The target was the copper chaperone CopZ: MKVETLKVKGMTCNHCKHAVETALVDIDGISKATVELDKGQVVVEFKKDVSKDVLRAAIDDAGYELIE

The starting antibody Fv, with heavy (H:) and light (L:) chains each numbered sequentially, was: VH: QVQLPESGPRLVKPSETLSLTCSVSGESISSTGVFWTWIRQHPGKGLEWIGNIYYTGNTNYSPSLKTRLTISIDTSKNQFYLRLNSATAADTAVYYCARAREFQLDELISSLSMDVWGQGTTVTVSS VL: DIVMTQSPLSLPVTPGEPASISCRSSQSLLDIYGGLYLDWYLQKPGQSPQLLIYLASNRFSGVPDRFSGSGSGTYFTLKISRVEAEDVGVYYCMQFFKRLYTFGQGTKVEIK

The two are predicted to dock like this:
Amino acid sequence: MKVETLKVKGMTCNHCKHAVETALVDIDGISKATVELDKGQVVVEFKKDVSKDVLRAAIDDAGYELIE
Amino acid sequence: QVQLPESGPRLVKPSETLSLTCSVSGESISSTGVFWTWIRQHPGKGLEWIGNIYYTGNTNYSPSLKTRLTISIDTSKNQFYLRLNSATAADTAVYYCARAREFQLDELISSLSMDVWGQGTTVTVSS
Amino acid sequence: DIVMTQSPLSLPVTPGEPASISCRSSQSLLDIYGGLYLDWYLQKPGQSPQLLIYLASNRFSGVPDRFSGSGSGTYFTLKISRVEAEDVGVYYCMQFFKRLYTFGQGTKVEIK
Repeated sequence: MKVETLKVKGMTCNHCKHAVETALVDIDGISKATVELDKGQVVVEFKKDVSKDVLRAAIDDAGYELIE
Repeated sequence: QVQLPESGPRLVKPSETLSLTCSVSGESISSTGVFWTWIRQHPGKGLEWIGNIYYTGNTNYSPSLKTRLTISIDTSKNQFYLRLNSATAADTAVYYCARAREFQLDELISSLSMDVWGQGTTVTVSS
Repeated sequence: DIVMTQSPLSLPVTPGEPASISCRSSQSLLDIYGGLYLDWYLQKPGQSPQLLIYLASNRFSGVPDRFSGSGSGTYFTLKISRVEAEDVGVYYCMQFFKRLYTFGQGTKVEIK
């Protein structure tokens, strides 16, 4: 199990937080996602490797931008 | 008490840029938890969401309009703007601005709903 | 893209009768915390739209309790228990689950 922090642009409210968390948790290989609005980031717990492209696609589909 | 009058030219020639202003009164445009929103309604048709902007400059655009669309904000004038390039007759509509404000239901659930609307302004795209 | 489909598109009513409008989404509007990200708006003749119901079932301030909303996932209903003449207009559902908001086509409620 691996924990990473992703920087995400555009998360401005609790609705935004929940949209990003839901999009990430739907990905196979992610067990938990917790957005920290005040830091513009999401802490992600992985149960297996997930490619950056998959992460970006999910965040983009939710309407936000993966920065890192 | 919050009012959102729309303004701008009522007639736009094809291929030119459609430009509108929403003036926010009764509230600072720099409000947290608020997205300043553009919506339009074609003659005899339903509502179409165009896009929105947060006071920091972050924007969201309808995919169908994204390539022609710019939404911008001037916090010193308490205004936000719509620019739609390369106008065609299909852009003839009533244009509304609206305030999408966060309603927190509980610690985990909040809405982002359009609770204040402007009166609308009609823009005709014609030769 | 999330497509919103309303039914019926036209709803003639007699005052005092109940009315029911449905809205279907092409994908679920439920988040991991149980939020249902669906609003209802009413546009009365000659007026700007106004918020009626938020988060599927919560009445906005000043909305009479004859209006109620419900739904789960992809299917949502707005009910008016006894229609009044002032309730005529076009009702729109709108999803805001993703940052790309979409309206249904509208349901025109009118006195027959």

All structures and outcomes here reflect how a computational model saw the interface, and none was measured experimentally.

The first candidate was L:F96->W + L:R99->G, both in CDR-L3. The starting design had no reliable placement on CopZ, so neither old residue had assignable contacts. The pair was computed to be unfavorable. The placement remained uncertain, leaving no structural explanation.

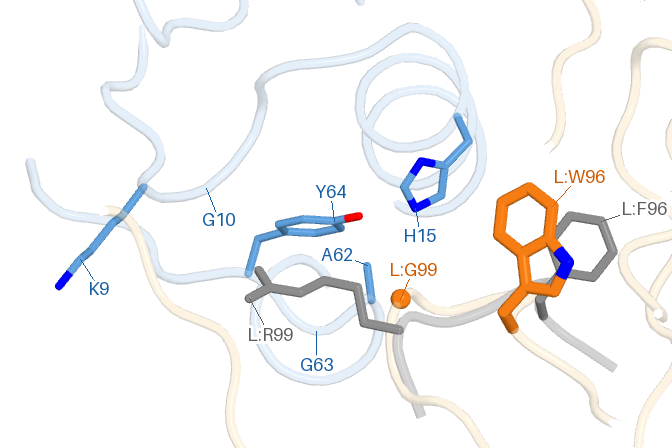
L:F96->W and L:R99->G near target H15, A62, G63 and Y64, with old side chains gray, new ones orange and target residues blue. Throughout, dashed lines are the polar contacts of just the one model drawn; the description keeps to bonds found in a majority of the models.

H:F35->D replaced a CDR-H1 aromatic, also without known partners, with a small acid. Predicted binding was weaker. No dependable pose emerged, but the result suggested that a ring suited this position better than a charge.

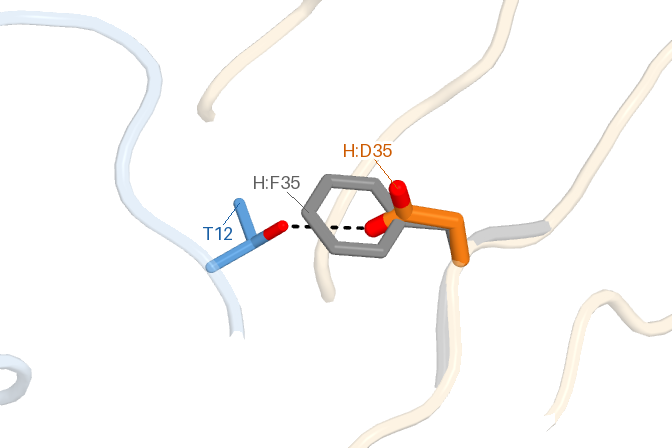
H:F35->D near target T12, with the old binder overlaid on the new pose.

L:D31->Q + L:R99->Y removed a charge from each of CDR-L1 and CDR-L3, where contacts were still undefined. This candidate was expected to be a weaker binder, and its pose was unresolved too.

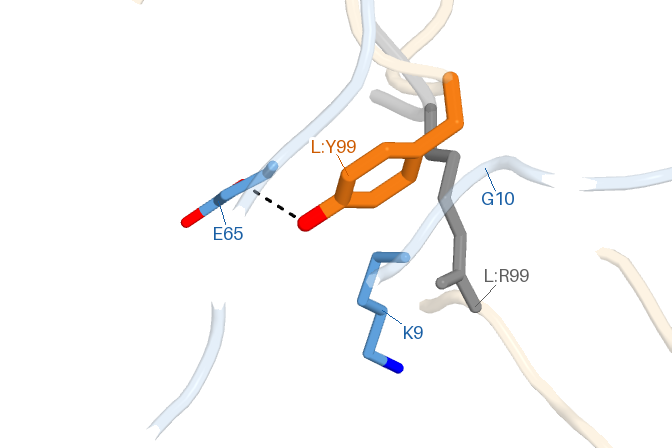
L:R99->Y near target K9, G10 and E65, with the old binder overlaid on the new pose.

L:I32->L + L:Y33->F conservatively altered two CDR-L1 neighbors with no established contacts. Together they were predicted to be damaging. Without a settled pose the cause was unclear, and the starting Fv remained the working design.

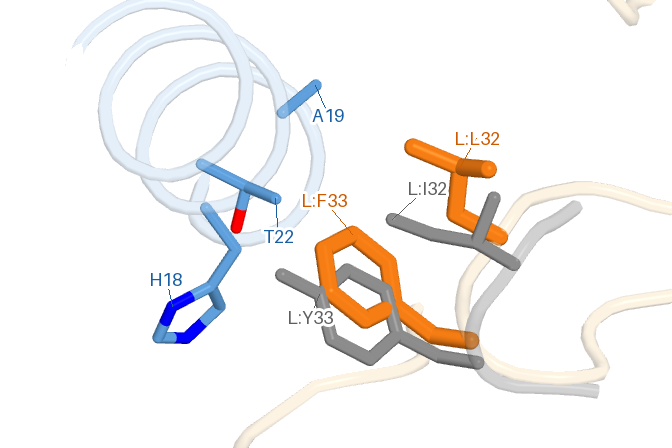
L:I32->L and L:Y33->F near target H18, A19 and T22, with the old binder overlaid on the new pose.

H:I109->P + L:Y37->L changed residues in CDR-H3 and CDR-L1 whose partners were likewise unknown. The combination was computed to be favorable and became the working design. A credible pose now appeared, with H:P109 grazing target H18 and L:L37 grazing target H15. Such light contacts explained little, though a stiffer loop and a smaller side chain may have helped the surfaces meet.

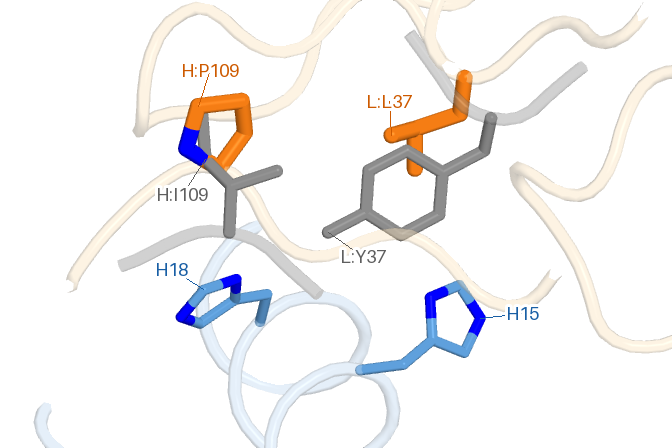
H:I109->P and L:Y37->L beside target H15 and H18.

L:F96->D replaced a CDR-L3 ring that rested against target H15, while its backbone hydrogen-bonded to the same residue. Predicted binding was stronger, and the substitution was kept. The aspartate retained the backbone bond but lost the packing. Elsewhere, H:E102 gained contact with target C13, and L:R99 traded packing on target A62 for packing on Y64 and a hydrogen bond to the G63 backbone. Removing the bulky ring probably let the surrounding loops settle, and an acid is a plausible neighbor for histidine.

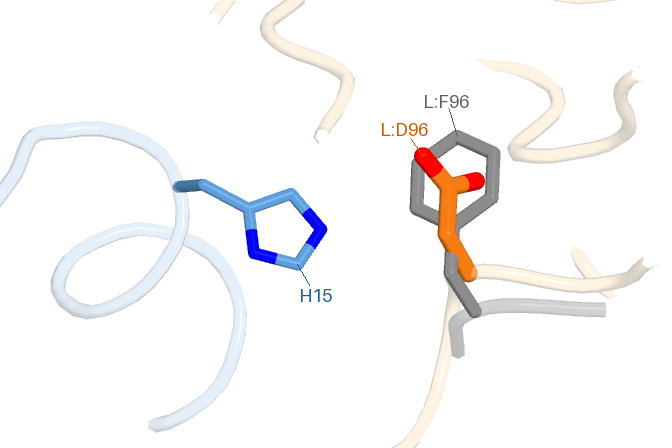
L:F96->D beside target H15.

In H:N58->D + H:D106->P, the CDR-H2 asparagine had brushed target G10 and T12, while the CDR-H3 aspartate had no stable contact. The pair was predicted to be advantageous and was carried forward. H:D58 lightly touched only target T12, H:P106 just reached target N14, and H:F35 began packing against target C13. Proline may have restrained the loop usefully, but the two substitutions could not be judged separately.

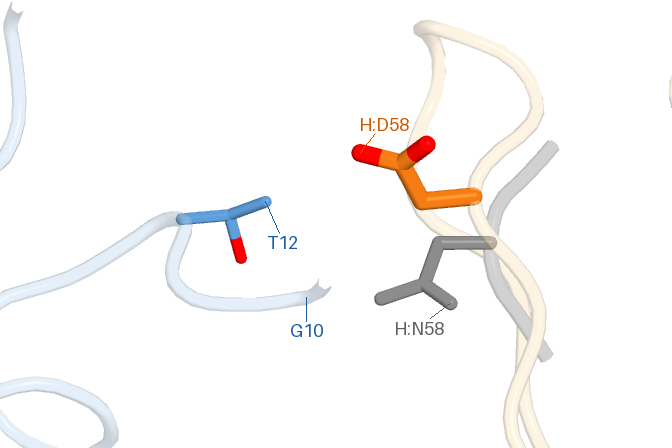
H:N58->D with target G10 and T12.

H:E107->D + H:S110->D altered two CDR-H3 residues with marginal contacts, the glutamate to target K17 and the serine to target N14, H15 and H18. The candidate was expected to be a much weaker binder and was dropped. The shorter H:D107 lost touch with the lysine, while H:D110 pressed against target H15. Losing a long-range attraction or partly burying a new charge could each have been costly.

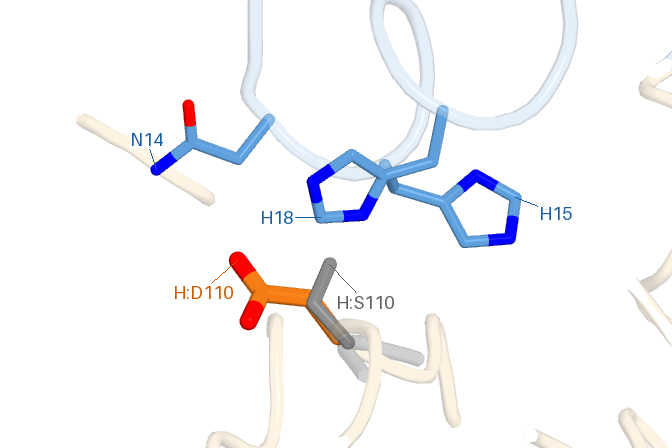
H:S110->D with target N14, H15 and H18.

H:L105->G + L:I32->L paired a CDR-H3 leucine that had no lasting contact with a CDR-L1 isoleucine that lay against target E21, T22 and V25 and made a backbone hydrogen bond to T22. This was computed to be favorable, and both joined the working design. H:G105 stayed clear of the target and L:L32 kept the same partners, so the contacts did not explain the gain. L:I32->L had also been part of an unfavorable pair, so its own worth remained uncertain.

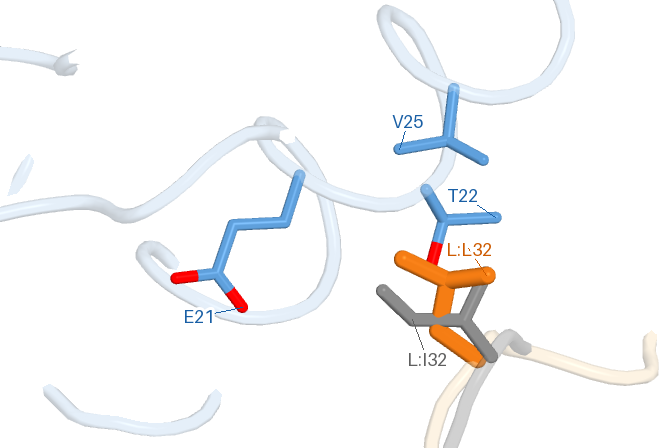
L:I32->L against target E21, T22 and V25.

L:L30->S + L:R99->H involved a leucine that skimmed target T22 and a well-connected arginine. The arginine hydrogen-bonded to the backbones of target G10 and G63, paired backbone to backbone with A62, and packed against G63 and Y64. Predicted binding was weaker, so neither substitution was kept. L:S30 made no stable contact. L:H99 kept the A62 bond and Y64 packing and added a hydrogen bond to Y64, but lost the bonds to both glycines. L:Y101 also lost its packing on target H15. Histidine probably lacked the reach to bridge the two target loops, although the serine may have shared the blame.

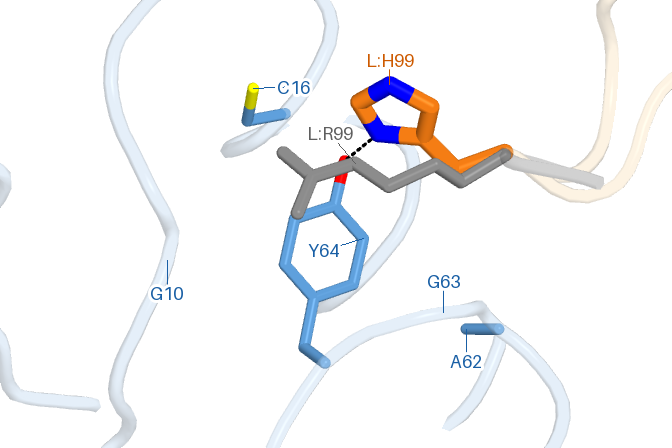
L:R99->H among target G10, C16, A62, G63 and Y64.

L:L32->I + L:Y101->R restored the isoleucine facing target E21, T22 and V25 and replaced a CDR-L3 tyrosine that packed against target H15. The pair was predicted to be damaging and was set aside. Contacts at L:32 were unchanged, but L:R101 only grazed the histidine. L:K98 lost its packing on target D61, while H:S110 gained some on target N14. A flexible cation may have suited histidine less well than a ring did, though the reversion could also have contributed.

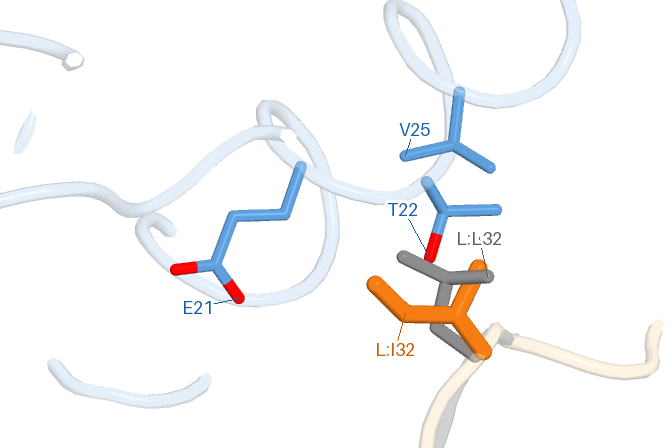
L:L32->I against target E21, T22 and V25.

H:V34->I enlarged a CDR-H1 residue that had no persistent target contact. It was predicted to be tolerated, with no clear gain, and the working design stayed as it was. The isoleucine did not engage CopZ either, which likely explained the indifference.

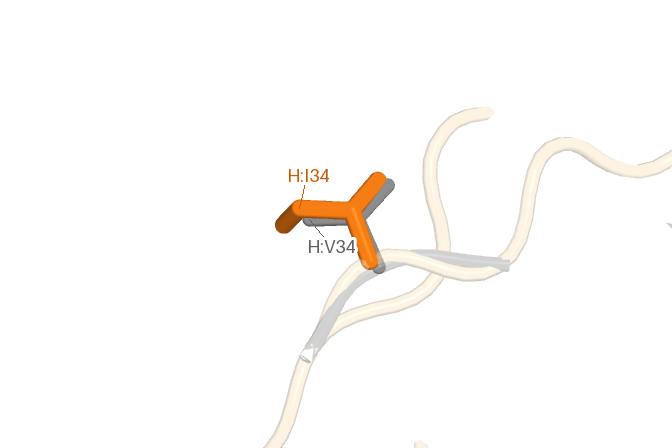
H:V34->I, with no target residue near enough to be drawn.

H:L108->D put a charge on a CDR-H3 position that brushed target H18. Predicted binding was essentially unchanged, and leucine was retained. The aspartate made the same faint contact, suggesting a peripheral position where solvent could accommodate a charge.

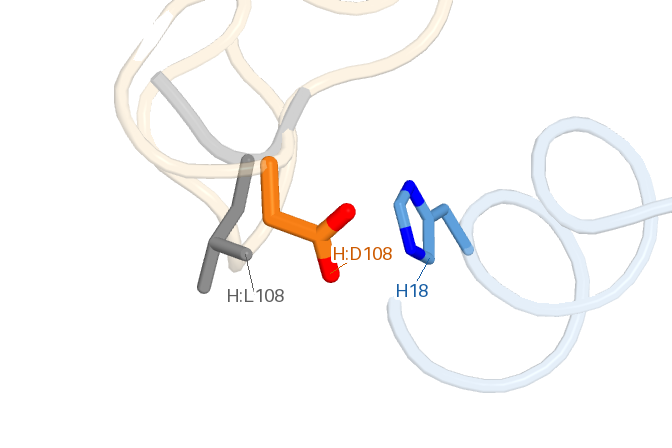
H:L108->D near target H18.

H:F35->Y + L:F60->L added a hydroxyl to a ring then packed against target C16 and shrank a CDR-L2 residue with no steady partner. The pair was computed to be neutral and was not adopted. H:Y35 exchanged the cysteine packing for a hydrogen bond to target T12, and L:L60 remained uninvolved. H:S110 gained packing on target N14 while L:Y101 lost it on target H15, so gains and losses may have canceled.

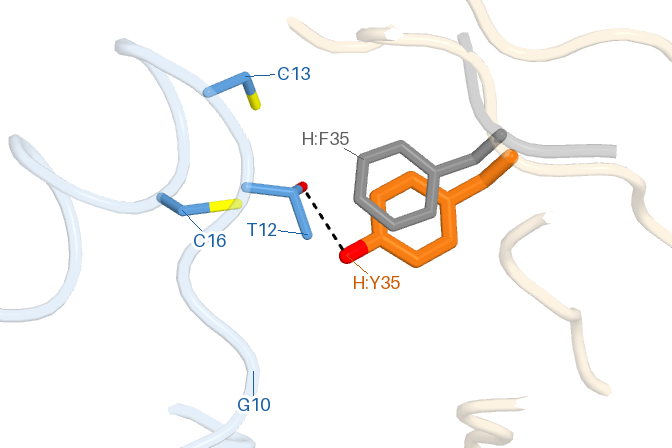
H:F35->Y among target G10, T12, C13 and C16.

H:S110->I + L:F97->L replaced the serine that skimmed target N14, H15 and H18 and a CDR-L3 phenylalanine packed against target T22. The candidate was expected to be a stronger binder and became the working design. H:I110 packed against all three of the serine's neighbors, whereas L:L97 only grazed target A19. H:D58 gained packing on target T12 and L:D96 another hydrogen bond to target H15, while H:E102 lost packing on target N14. Isoleucine plausibly filled space that serine had left open, without aspartate's charge, but its effect was not isolated.

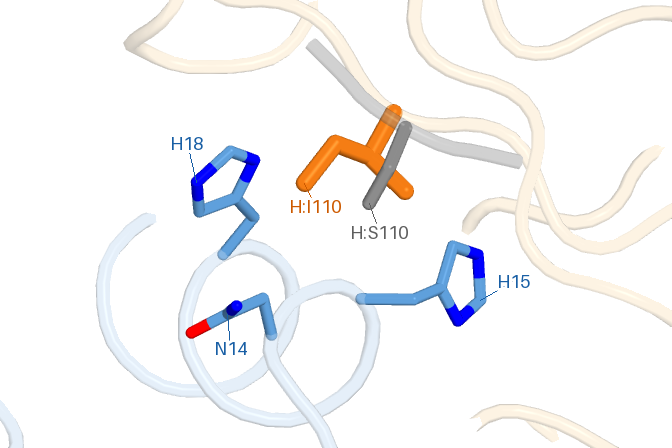
H:S110->I with target N14, H15 and H18.

This was the best design overall, with a confidently modelled interface and far stronger predicted binding than the start: VH: QVQLPESGPRLVKPSETLSLTCSVSGESISSTGVFWTWIRQHPGKGLEWIGNIYYTGDTNYSPSLKTRLTISIDTSKNQFYLRLNSATAADTAVYYCARAREFQGPELPISLSMDVWGQGTTVTVSS VL: DIVMTQSPLSLPVTPGEPASISCRSSQSLLDLYGGLLLDWYLQKPGQSPQLLIYLASNRFSGVPDRFSGSGSGTYFTLKISRVEAEDVGVYYCMQDLKRLYTFGQGTKVEIK

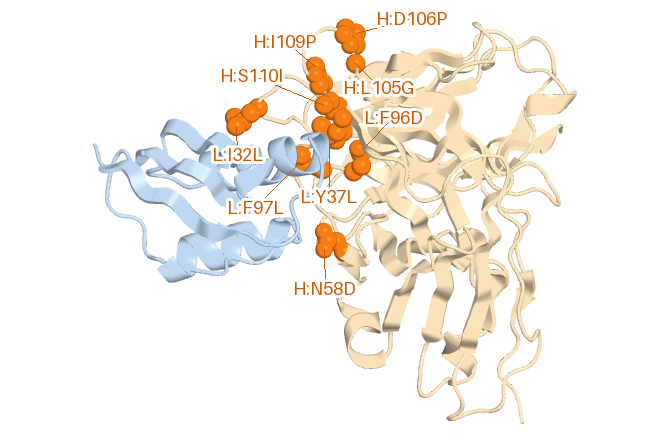
The final complex, with CopZ pale blue, the binder pale orange and side chains that differ from the start as orange spheres.

The predictions favored a binder that surrounded target H15, with nonpolar or aromatic packing from H:I110, H:L112 and L:Y101 and hydrogen bonds from the acids L:D96 and H:E102, the latter to the target backbone at N14 and H15. Nearby, H:F35 covered target C13 and C16, with tyrosine apparently tolerated there, while H:Y54 and H:D58 met target T12. Farther along the target helix, aliphatic L:L32 lay over E21, T22 and V25, L:D31 touched T22, and L:Y33 packed against H18 and hydrogen-bonded to E21. Long basic side chains suited the region around target D61 to Y64, where L:K98 formed a salt bridge with D61 and L:R99 reached the G10 and G63 backbones. The CDR-H3 prolines and H:G105 arrived in favorable pairs, while H:34 and H:108 made little difference in the substitutions tried.

The clearest things to avoid were aspartate at H:35 and a bulky ring at L:96. On the weaker evidence of paired substitutions, the predictions also disfavored replacing L:R99, removing the L:Y33 hydroxyl, putting arginine at L:101 and, most strongly, placing aspartates at both H:107 and H:110.